A valine on a surface loop is the landmark of this site on the target, a bacterial DUF427 domain-containing protein. The binder is a 70-residue minibinder. Structures and binding outcomes alike are computational estimates, and none has been measured.

Target sequence: MAAVERIPPGPGQESVWDYPRPPTLEPVPARLRVEFAGVVIADTQQGWRVLETSHPPTYYLPLADVVPDVLQPAEGSSVCEWKGVARYYDVVVGIRRARRAAWAYPHPRPRYAALAELVGFMPALMDRCLVGDEVARPQPGGFYGGWITDAIVGPFKGQPGTMHW

Starting binder: GLSFDELNEDERKIAEIIRKSPLEDLRFDDAGRLASMVWLRRKDPEKMTDEDIDKAFEEVKEFIRKNFLQ

The two are predicted to dock like this:
């Protein structure tokens, strides 16, 4: 692996290059909110996040804390080596539709059993995703669902030239 | 195992991205994209077991080693 020039984390910061592989799943004490089409569609203090080398954290919120009927099943699946088989949802509020903007692992592999009733959201396809009061930036590249806050330093996979990370 | 002629056009595009990357850095994500595309054409995702997932990823990793690594 070519050496990656890491950004040293300051006080209260985390480097994504210190995250493990295989990924870790852990509870998030901060409030998490997701906004779409003028609506707070998810709001929880019982969130989780997945930490994997080179990726900003992906956040998962309990399905029970998502506004009813905003998640509509989308066609297709994907397979994660670690988490299992993902199914996808459109996020729909009124006439607004964000296609395949949410995903879940209804039957996660045993190490990630806590994901079973959780849902993840793509920040790039929402109006806002918030960790506490901070609006997260989407992971670059459009393919990954990581949430970037000022507490998280990269460089991040997804930028041009980083597919091999 | 998996062979190059089993890949459809879109799968071959992903394989080319992997081929052009520095080879020591083969990541779960790139192998996972290819494994997902190929394996899900073969088996209903609702019927996939953990053993199926392990086999799928090992098959793709072996394909990459055979065709792109020395």
């Amino acid at each position: 692996m070519a050496a990656v020039e890491r950004i040293p984390p300051g006080p209260g910061q985390e480097s994504v290059w210190d995250y493990p592989r295989p990924p870790t799943l852990e509870p998030v004490p901060a409030r998490l909110r997701v906004e779409f089409a003028g609506v707070v569609i998810a709001d929880t203090q019982q969130g989780w996040r997945v930490l994997e080398t080179s990726h900003p954290p992906t956040y998962y919120l309990p399905l029970a804390d998502v506004v009813p009927d905003v998640l509509q099943p989308a066609e297709g699946s994907s397979v994660c080596e670690w988490k299992g088989v993902a199914r996808y949802y459109d996020v729909v509020v009124g006439i607004r539709r964000a296609r395949r903007a949410a995903w879940a692992y209804p039957h996660p592999r045993p190490r990630y059993a806590a994901l079973a009733e959780l849902v993840g959201f793509m920040p790039a396809l929402m109006d806002r995703c918030l960790v506490g009061d901070e609006v997260a930036r989407p992971q670059p590249g459009g393919f990954y669902g990581g949430w970037i806050t000022d507490a998280i330093v990269g460089p991040f996979k997804g930028q041009p030239g980083t597919m091999h990370w | 195992g998996l062979s190059f002629d089993e890949l459809n056009e879109d799968e071959r595009k992903i394989a080319e991205i992997i081929r052009k990357s520095p080879l020591e850095d083969l990541r779960f994500d790139d192998a996972g994209r290819l494994a997902s595309m190929v394996w899900l054409r073969r088996k209903d995702p609702e019927k996939m077991t953990d053993e199926d997932i392990d086999k799928a990823f090992e098959e793709v990793k072996e394909f990459i080693r055979k065709n792109f690594l020395q």

At the start, the binder's second and third helices and their connecting loop gather around that valine, target Val79. Helix 3 also pairs charges with target Glu81 and Arg109, while helix 2 reaches target Lys157. Each variant is built on and compared with the reference, the best design so far.

## Variant 1: positions 26 and 39

Leucine 26 to threonine with tryptophan 39 to valine, versus the starting reference: predicted binding is far stronger. In helix 2, Val39 rests against target Val79, whereas Trp39 has no lasting contact; neither residue at 26 has one. The salt bridge to target Lys157 passes from binder Asp29 to Asp30. Losing bulk may let the helix seat better, but neither edit is tested alone. Both carry forward.

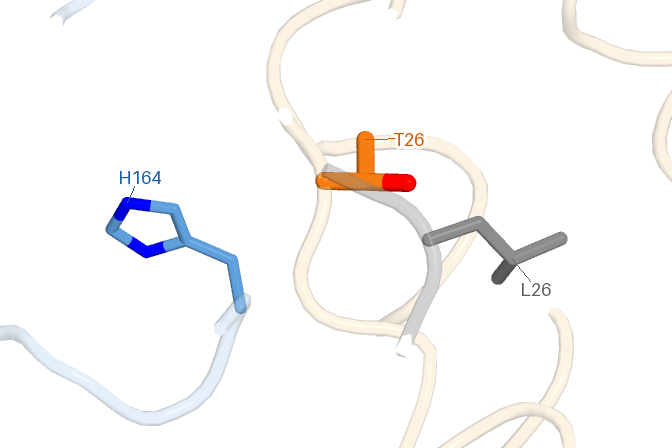
Leucine 26 to threonine near target His164, with the old binder overlaid on the new pose, the old side chain gray, the new orange and the target blue. In every panel, a dashed line is a polar contact in that particular model; the text follows the consensus of the predictions, so the two can differ.

## Variant 2: position 54

If aspartate 54 to proline is applied, predicted binding goes down sharply. Asp54 forms a salt bridge with target Arg109, and the variant cannot be placed reliably. Proline removes both the charge and a backbone hydrogen-bond donor, so it may also distort helix 3.

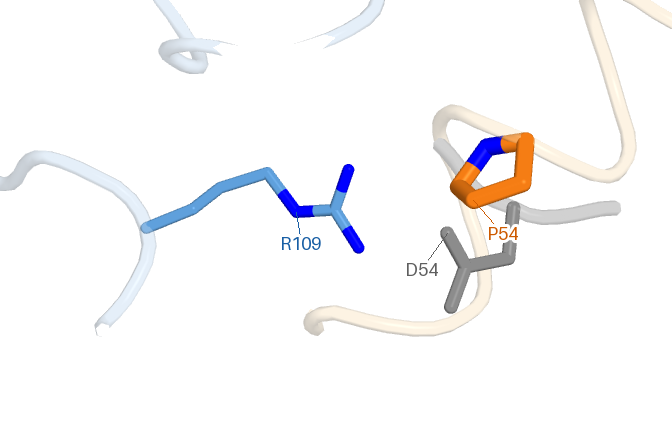
Aspartate 54 to proline beside target Arg109.

## Variant 3: position 25

The aspartate 25 to serine variant shows essentially unchanged predicted binding. Asp25, early in helix 2, lies against target Met1; serine only grazes target Trp17 and Arg21, while binder Leu23 gains contact with target Trp165. These peripheral changes may offset one another. Asp25 stays.

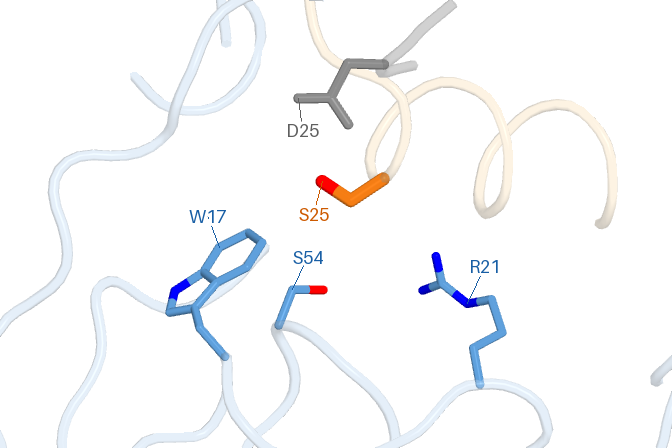
Aspartate 25 to serine near target Trp17, Arg21 and Ser54, with the old binder overlaid on the new pose.

## Variant 4: position 39

As a variant of the reference, valine 39 to leucine is predicted to bind about equally well. Both side chains touch target Val79, suggesting that either aliphatic shape serves this hydrophobic contact. Val39 stays.

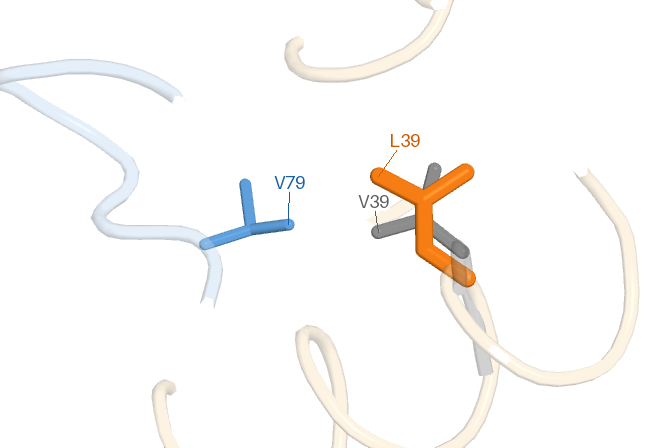
Valine 39 to leucine beside target Val79.

## Variant 5: position 27

For arginine 27 to valine, predicted binding holds. Either residue at this helix 2 position merely brushes target Trp165, so arginine's length and charge appear to contribute little. The edit is not kept.

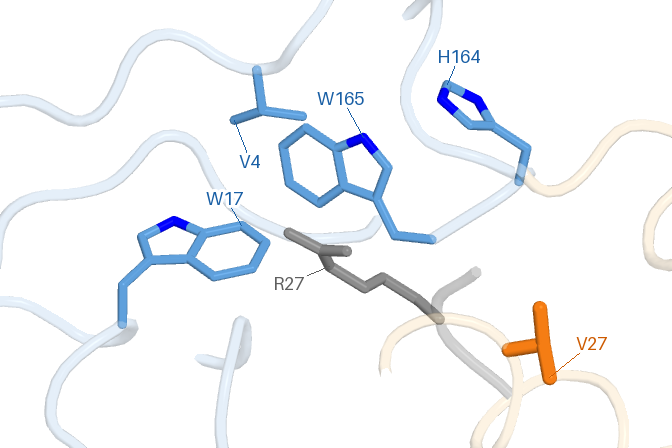
Arginine 27 to valine near target Val4, Trp17, His164 and Trp165.

## Variant 6: position 50

Following aspartate 50 to arginine, the modelled complex is far less stable. Asp50 in helix 3 lies against target Arg109 and pairs with its charge. The variant has no dependable binding mode, plausibly because attraction gives way to repulsion between arginines. Asp50 stays.

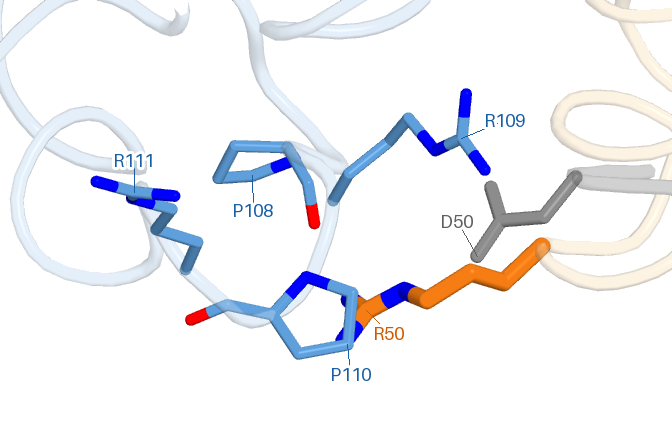
Aspartate 50 to arginine, overlaid on the reference pose near target Arg109 and its neighbours.

## Variant 7: positions 48 and 61

Methionine 48 to phenylalanine with lysine 61 to glutamine, versus the reference: far weaker in prediction. Binder loop residue Met48 touches target Val79 and Val85, and Lys61 in helix 3 pairs with target Glu81. The variant's placement is uncertain. A rigid ring might crowd the valines, and glutamine cannot form a salt bridge, but the effects cannot be separated. Neither edit is kept.

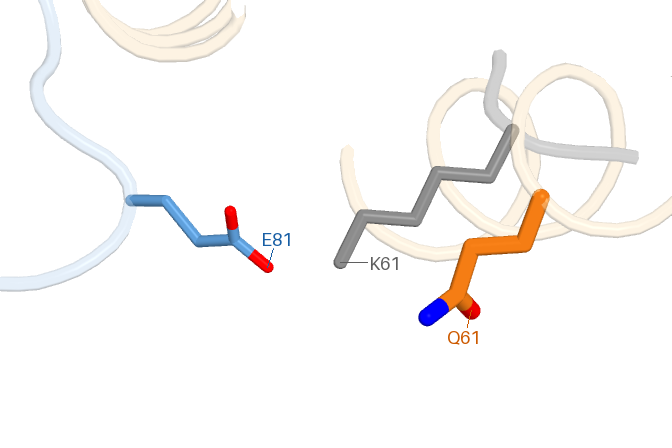
Lysine 61 to glutamine, overlaid on the reference pose beside target Glu81.

## Variant 8: position 57

If phenylalanine 57 to asparagine is applied, expected binding falls steeply. Phe57 in helix 3 lies against target Glu81, and no convincing complex emerges with asparagine. A small polar amide probably cannot replace the ring's broad packing surface. Phe57 stays.

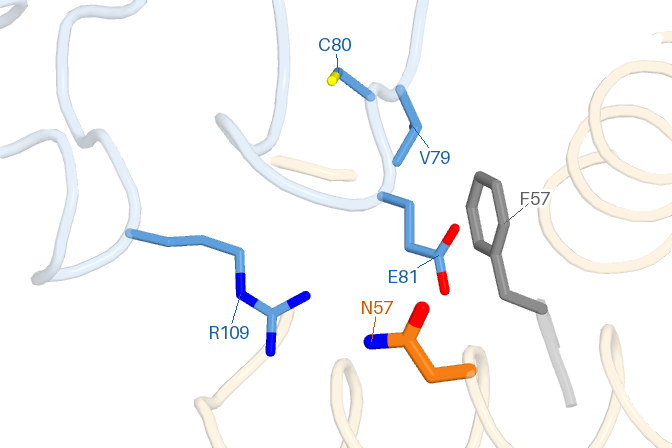
Phenylalanine 57 to asparagine, overlaid on the reference pose near target Val79, Cys80, Glu81 and Arg109.

## Variant 9: positions 50 and 57

The variant combining aspartate 50 to glutamate with phenylalanine 57 to asparagine shows greatly reduced predicted binding. The original residues meet target Arg109 and Glu81 respectively; their replacements cannot be located with confidence. Asn57 alone already causes a large loss, so whether the longer acid suits position 50 remains open. Both edits are dropped.

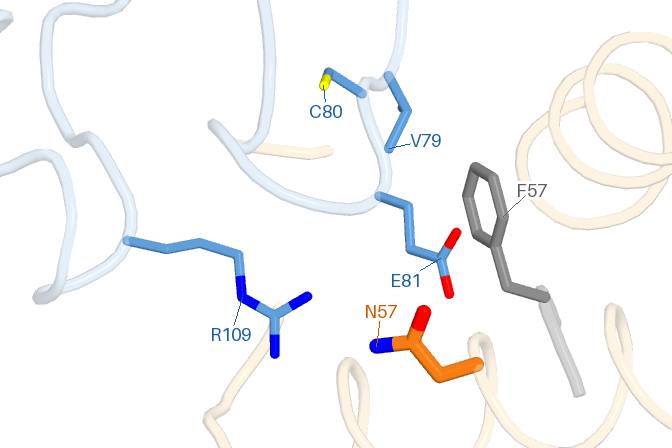
Phenylalanine 57 to asparagine in the double variant, overlaid on the reference pose near target Val79, Cys80, Glu81 and Arg109.

## Variant 10: position 40

As a variant of the reference, leucine 40 to threonine is predicted to be about as effective. Leu40 in helix 2 spans target Ser77, Ser78 and Val79. Threonine keeps the Ser78 contact and hydrogen-bonds to the Val79 backbone. Nearby packing shifts, with binder Met48 leaving the target valines and binder Pro45 meeting Val79, so gains and losses may cancel. Leu40 stays.

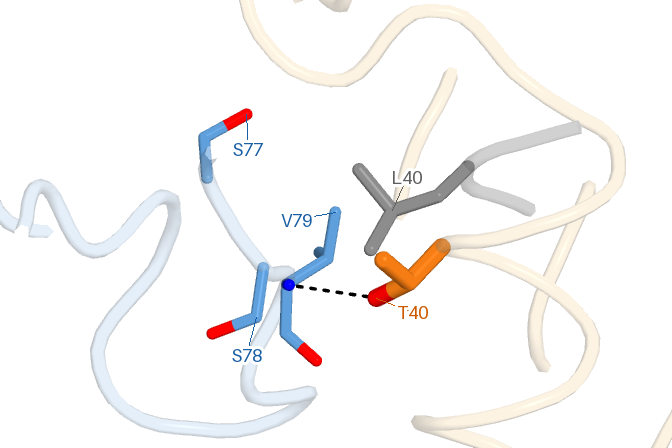
Leucine 40 to threonine beside target Ser77, Ser78 and Val79.

## Variant 11: position 61

For lysine 61 to arginine, predicted binding improves. Both form a salt bridge with target Glu81, but arginine's longer reach and forked tip may fit the carboxylate better. Elsewhere, binder Asp25 gains a salt bridge to target Arg21, which may also contribute. Arg61 carries forward.

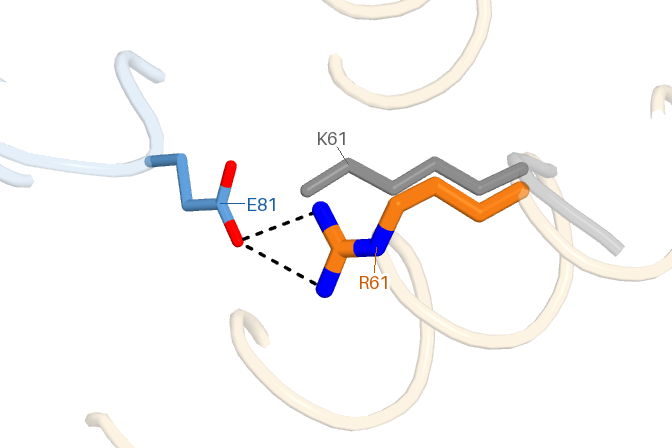
Lysine 61 to arginine beside target Glu81.

## Variant 12: position 57

Following phenylalanine 57 to isoleucine, the computed complex is much less stable. In the current reference the ring covers target Val79 and Glu81; the variant finds no reliable fit. Since isoleucine and asparagine both fare badly, the ring's size or flatness seems to matter beyond hydrophobicity. Phe57 stays.

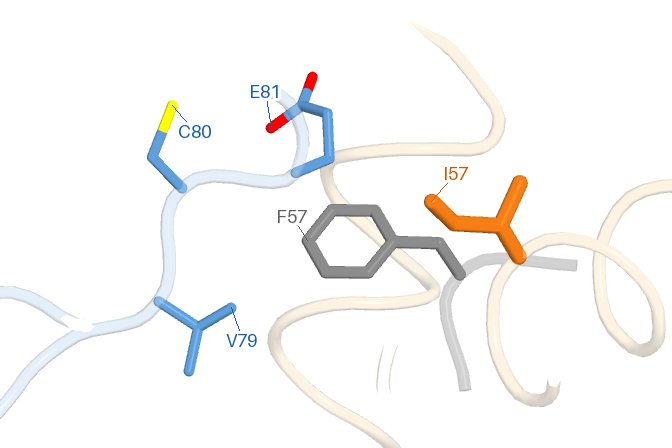
Phenylalanine 57 to isoleucine near target Val79, Cys80 and Glu81.

## Variant 13: position 30

Aspartate 30 to phenylalanine, versus the reference: predicted binding is stronger. This helix 2 position trades a salt bridge with target Lys157 for packing against target Trp165. Binder Asp25 and Thr26 take over Lys157, and Asp25 also hydrogen-bonds to target Ser54, while Thr26 leaves Trp165. Binder Asp29 loses a hydrogen bond to target His55 but escapes the like charge of target Glu52. The gain plausibly comes from aromatic packing that still leaves the lysine with partners. Phe30 carries forward.

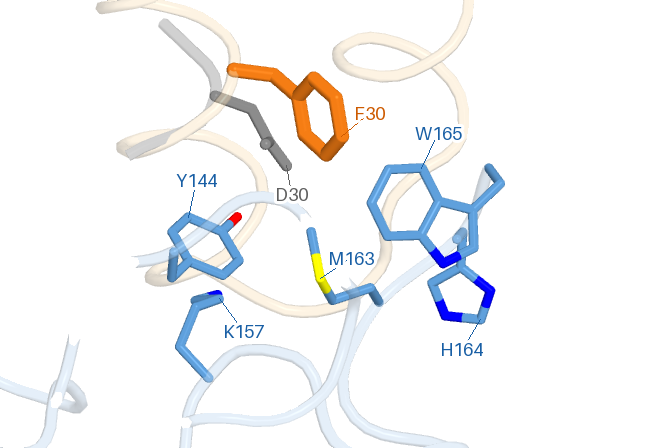
Aspartate 30 to phenylalanine near target Tyr144, Lys157 and Trp165.

## Variant 14: positions 26 and 60

If threonine 26 to valine and valine 60 to isoleucine are applied, predicted binding goes down. Thr26 hydrogen-bonds to target Lys157 and the backbone of target Thr162; valine instead touches target His164, and binder Phe28 loses target Trp82. Position 60 in helix 3 makes no persistent contact either way. The missing hydroxyl is the likelier cause, though it is not isolated. Neither edit is kept.

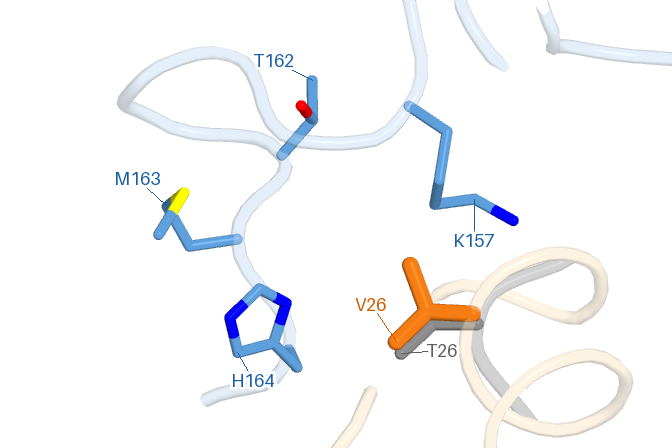
Threonine 26 to valine near target Lys157, Thr162, Met163 and His164.

## Variant 15: position 28

The phenylalanine 28 to glutamine variant shows about the same predicted binding. Phe28 in helix 2 leans on target Arg21 and Trp82, whereas glutamine hydrogen-bonds to Arg21. That bond, with a new contact between binder Leu23 and target Val4, may compensate for the ring. Phe28 stays.

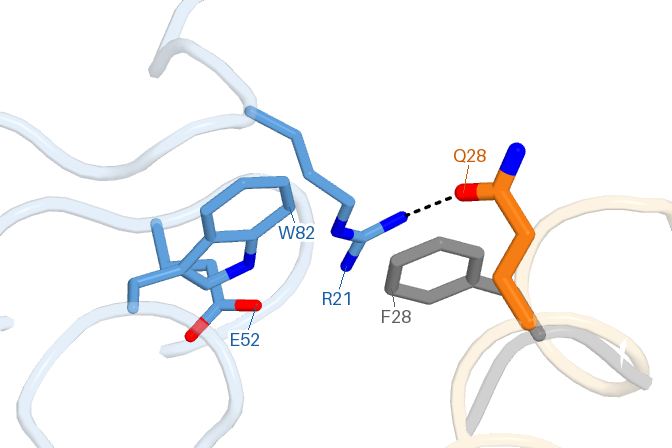
Phenylalanine 28 to glutamine near target Arg21, Glu52 and Trp82.

## Variant 16: position 53

As a variant of the reference, isoleucine 53 to lysine is predicted to be a far weaker binder. Ile53 in helix 3 presses against target Val79, and the variant has no well-defined placement. Lysine probably brings a charge into a hydrophobic contact where it is poorly solvated. Ile53 stays.

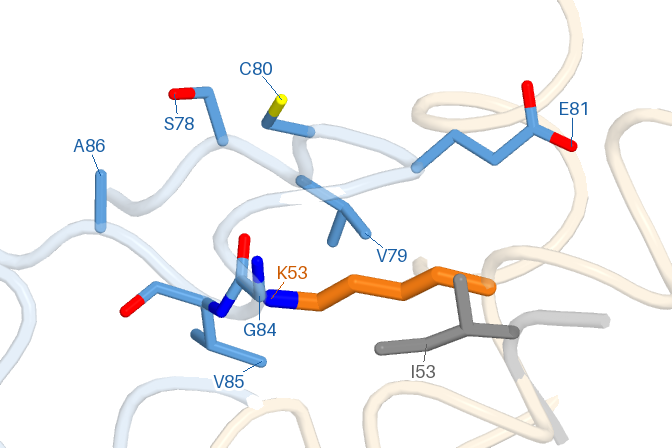
Isoleucine 53 to lysine, overlaid on the reference pose near target Val79, Gly84 and Val85.

## Variant 17: position 54

For aspartate 54 to asparagine, predicted binding holds. The salt bridge to target Arg109 becomes a hydrogen bond. Charge therefore seems dispensable here, suggesting that proline's large penalty comes from disturbing the helix or losing the polar contact altogether. Asp54 stays.

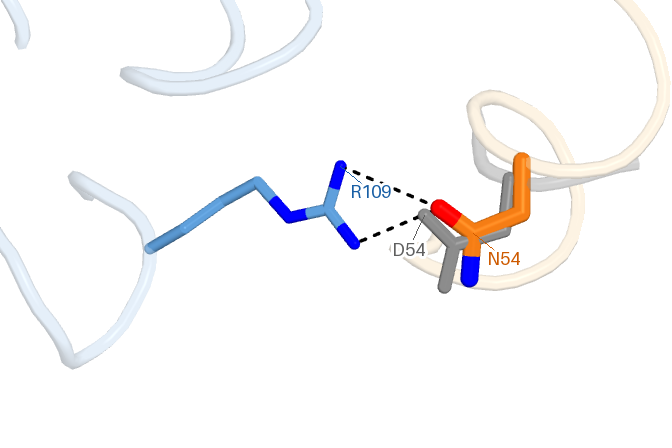
Aspartate 54 to asparagine beside target Arg109.

## The resulting design and the target's preferences

The best design is variant 13, with a confidently modelled interface and far better predicted binding than the start. It carries leucine 26 to threonine, aspartate 30 to phenylalanine, tryptophan 39 to valine and lysine 61 to arginine.

Final binder: GLSFDELNEDERKIAEIIRKSPLEDTRFDFAGRLASMVVLRRKDPEKMTDEDIDKAFEEVREFIRKNFLQ

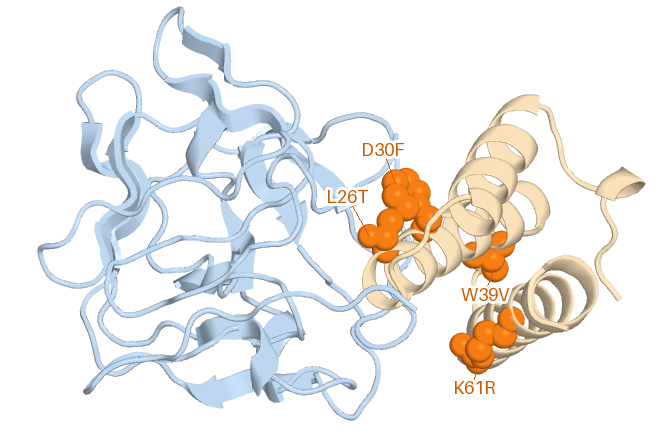
The final complex, with the target pale blue, the binder pale orange and side chains that differ from the start as orange spheres.

Around target Val79, the predictions favor largely nonpolar packing: valine or leucine at binder position 39, isoleucine at 53, and leucine or threonine at 40. Along helix 3 they favor Phe57 and Arg61 against target Glu81, with Asp50 and a polar partner at 54, aspartate or asparagine, facing target Arg109. Early in helix 2 they favor Phe30 against target Trp165 and, less certainly, a hydroxyl at 26 for target Lys157 and Thr162.

Binder positions 27 and 28 tolerate the replacements tried. So does 25, though it is tested only before Asp25 acquires its salt bridges. Helix 3 looks least forgiving: the predictions argue against a positive charge at 50 or 53, proline at 54, and a smaller, nonaromatic side chain at 57.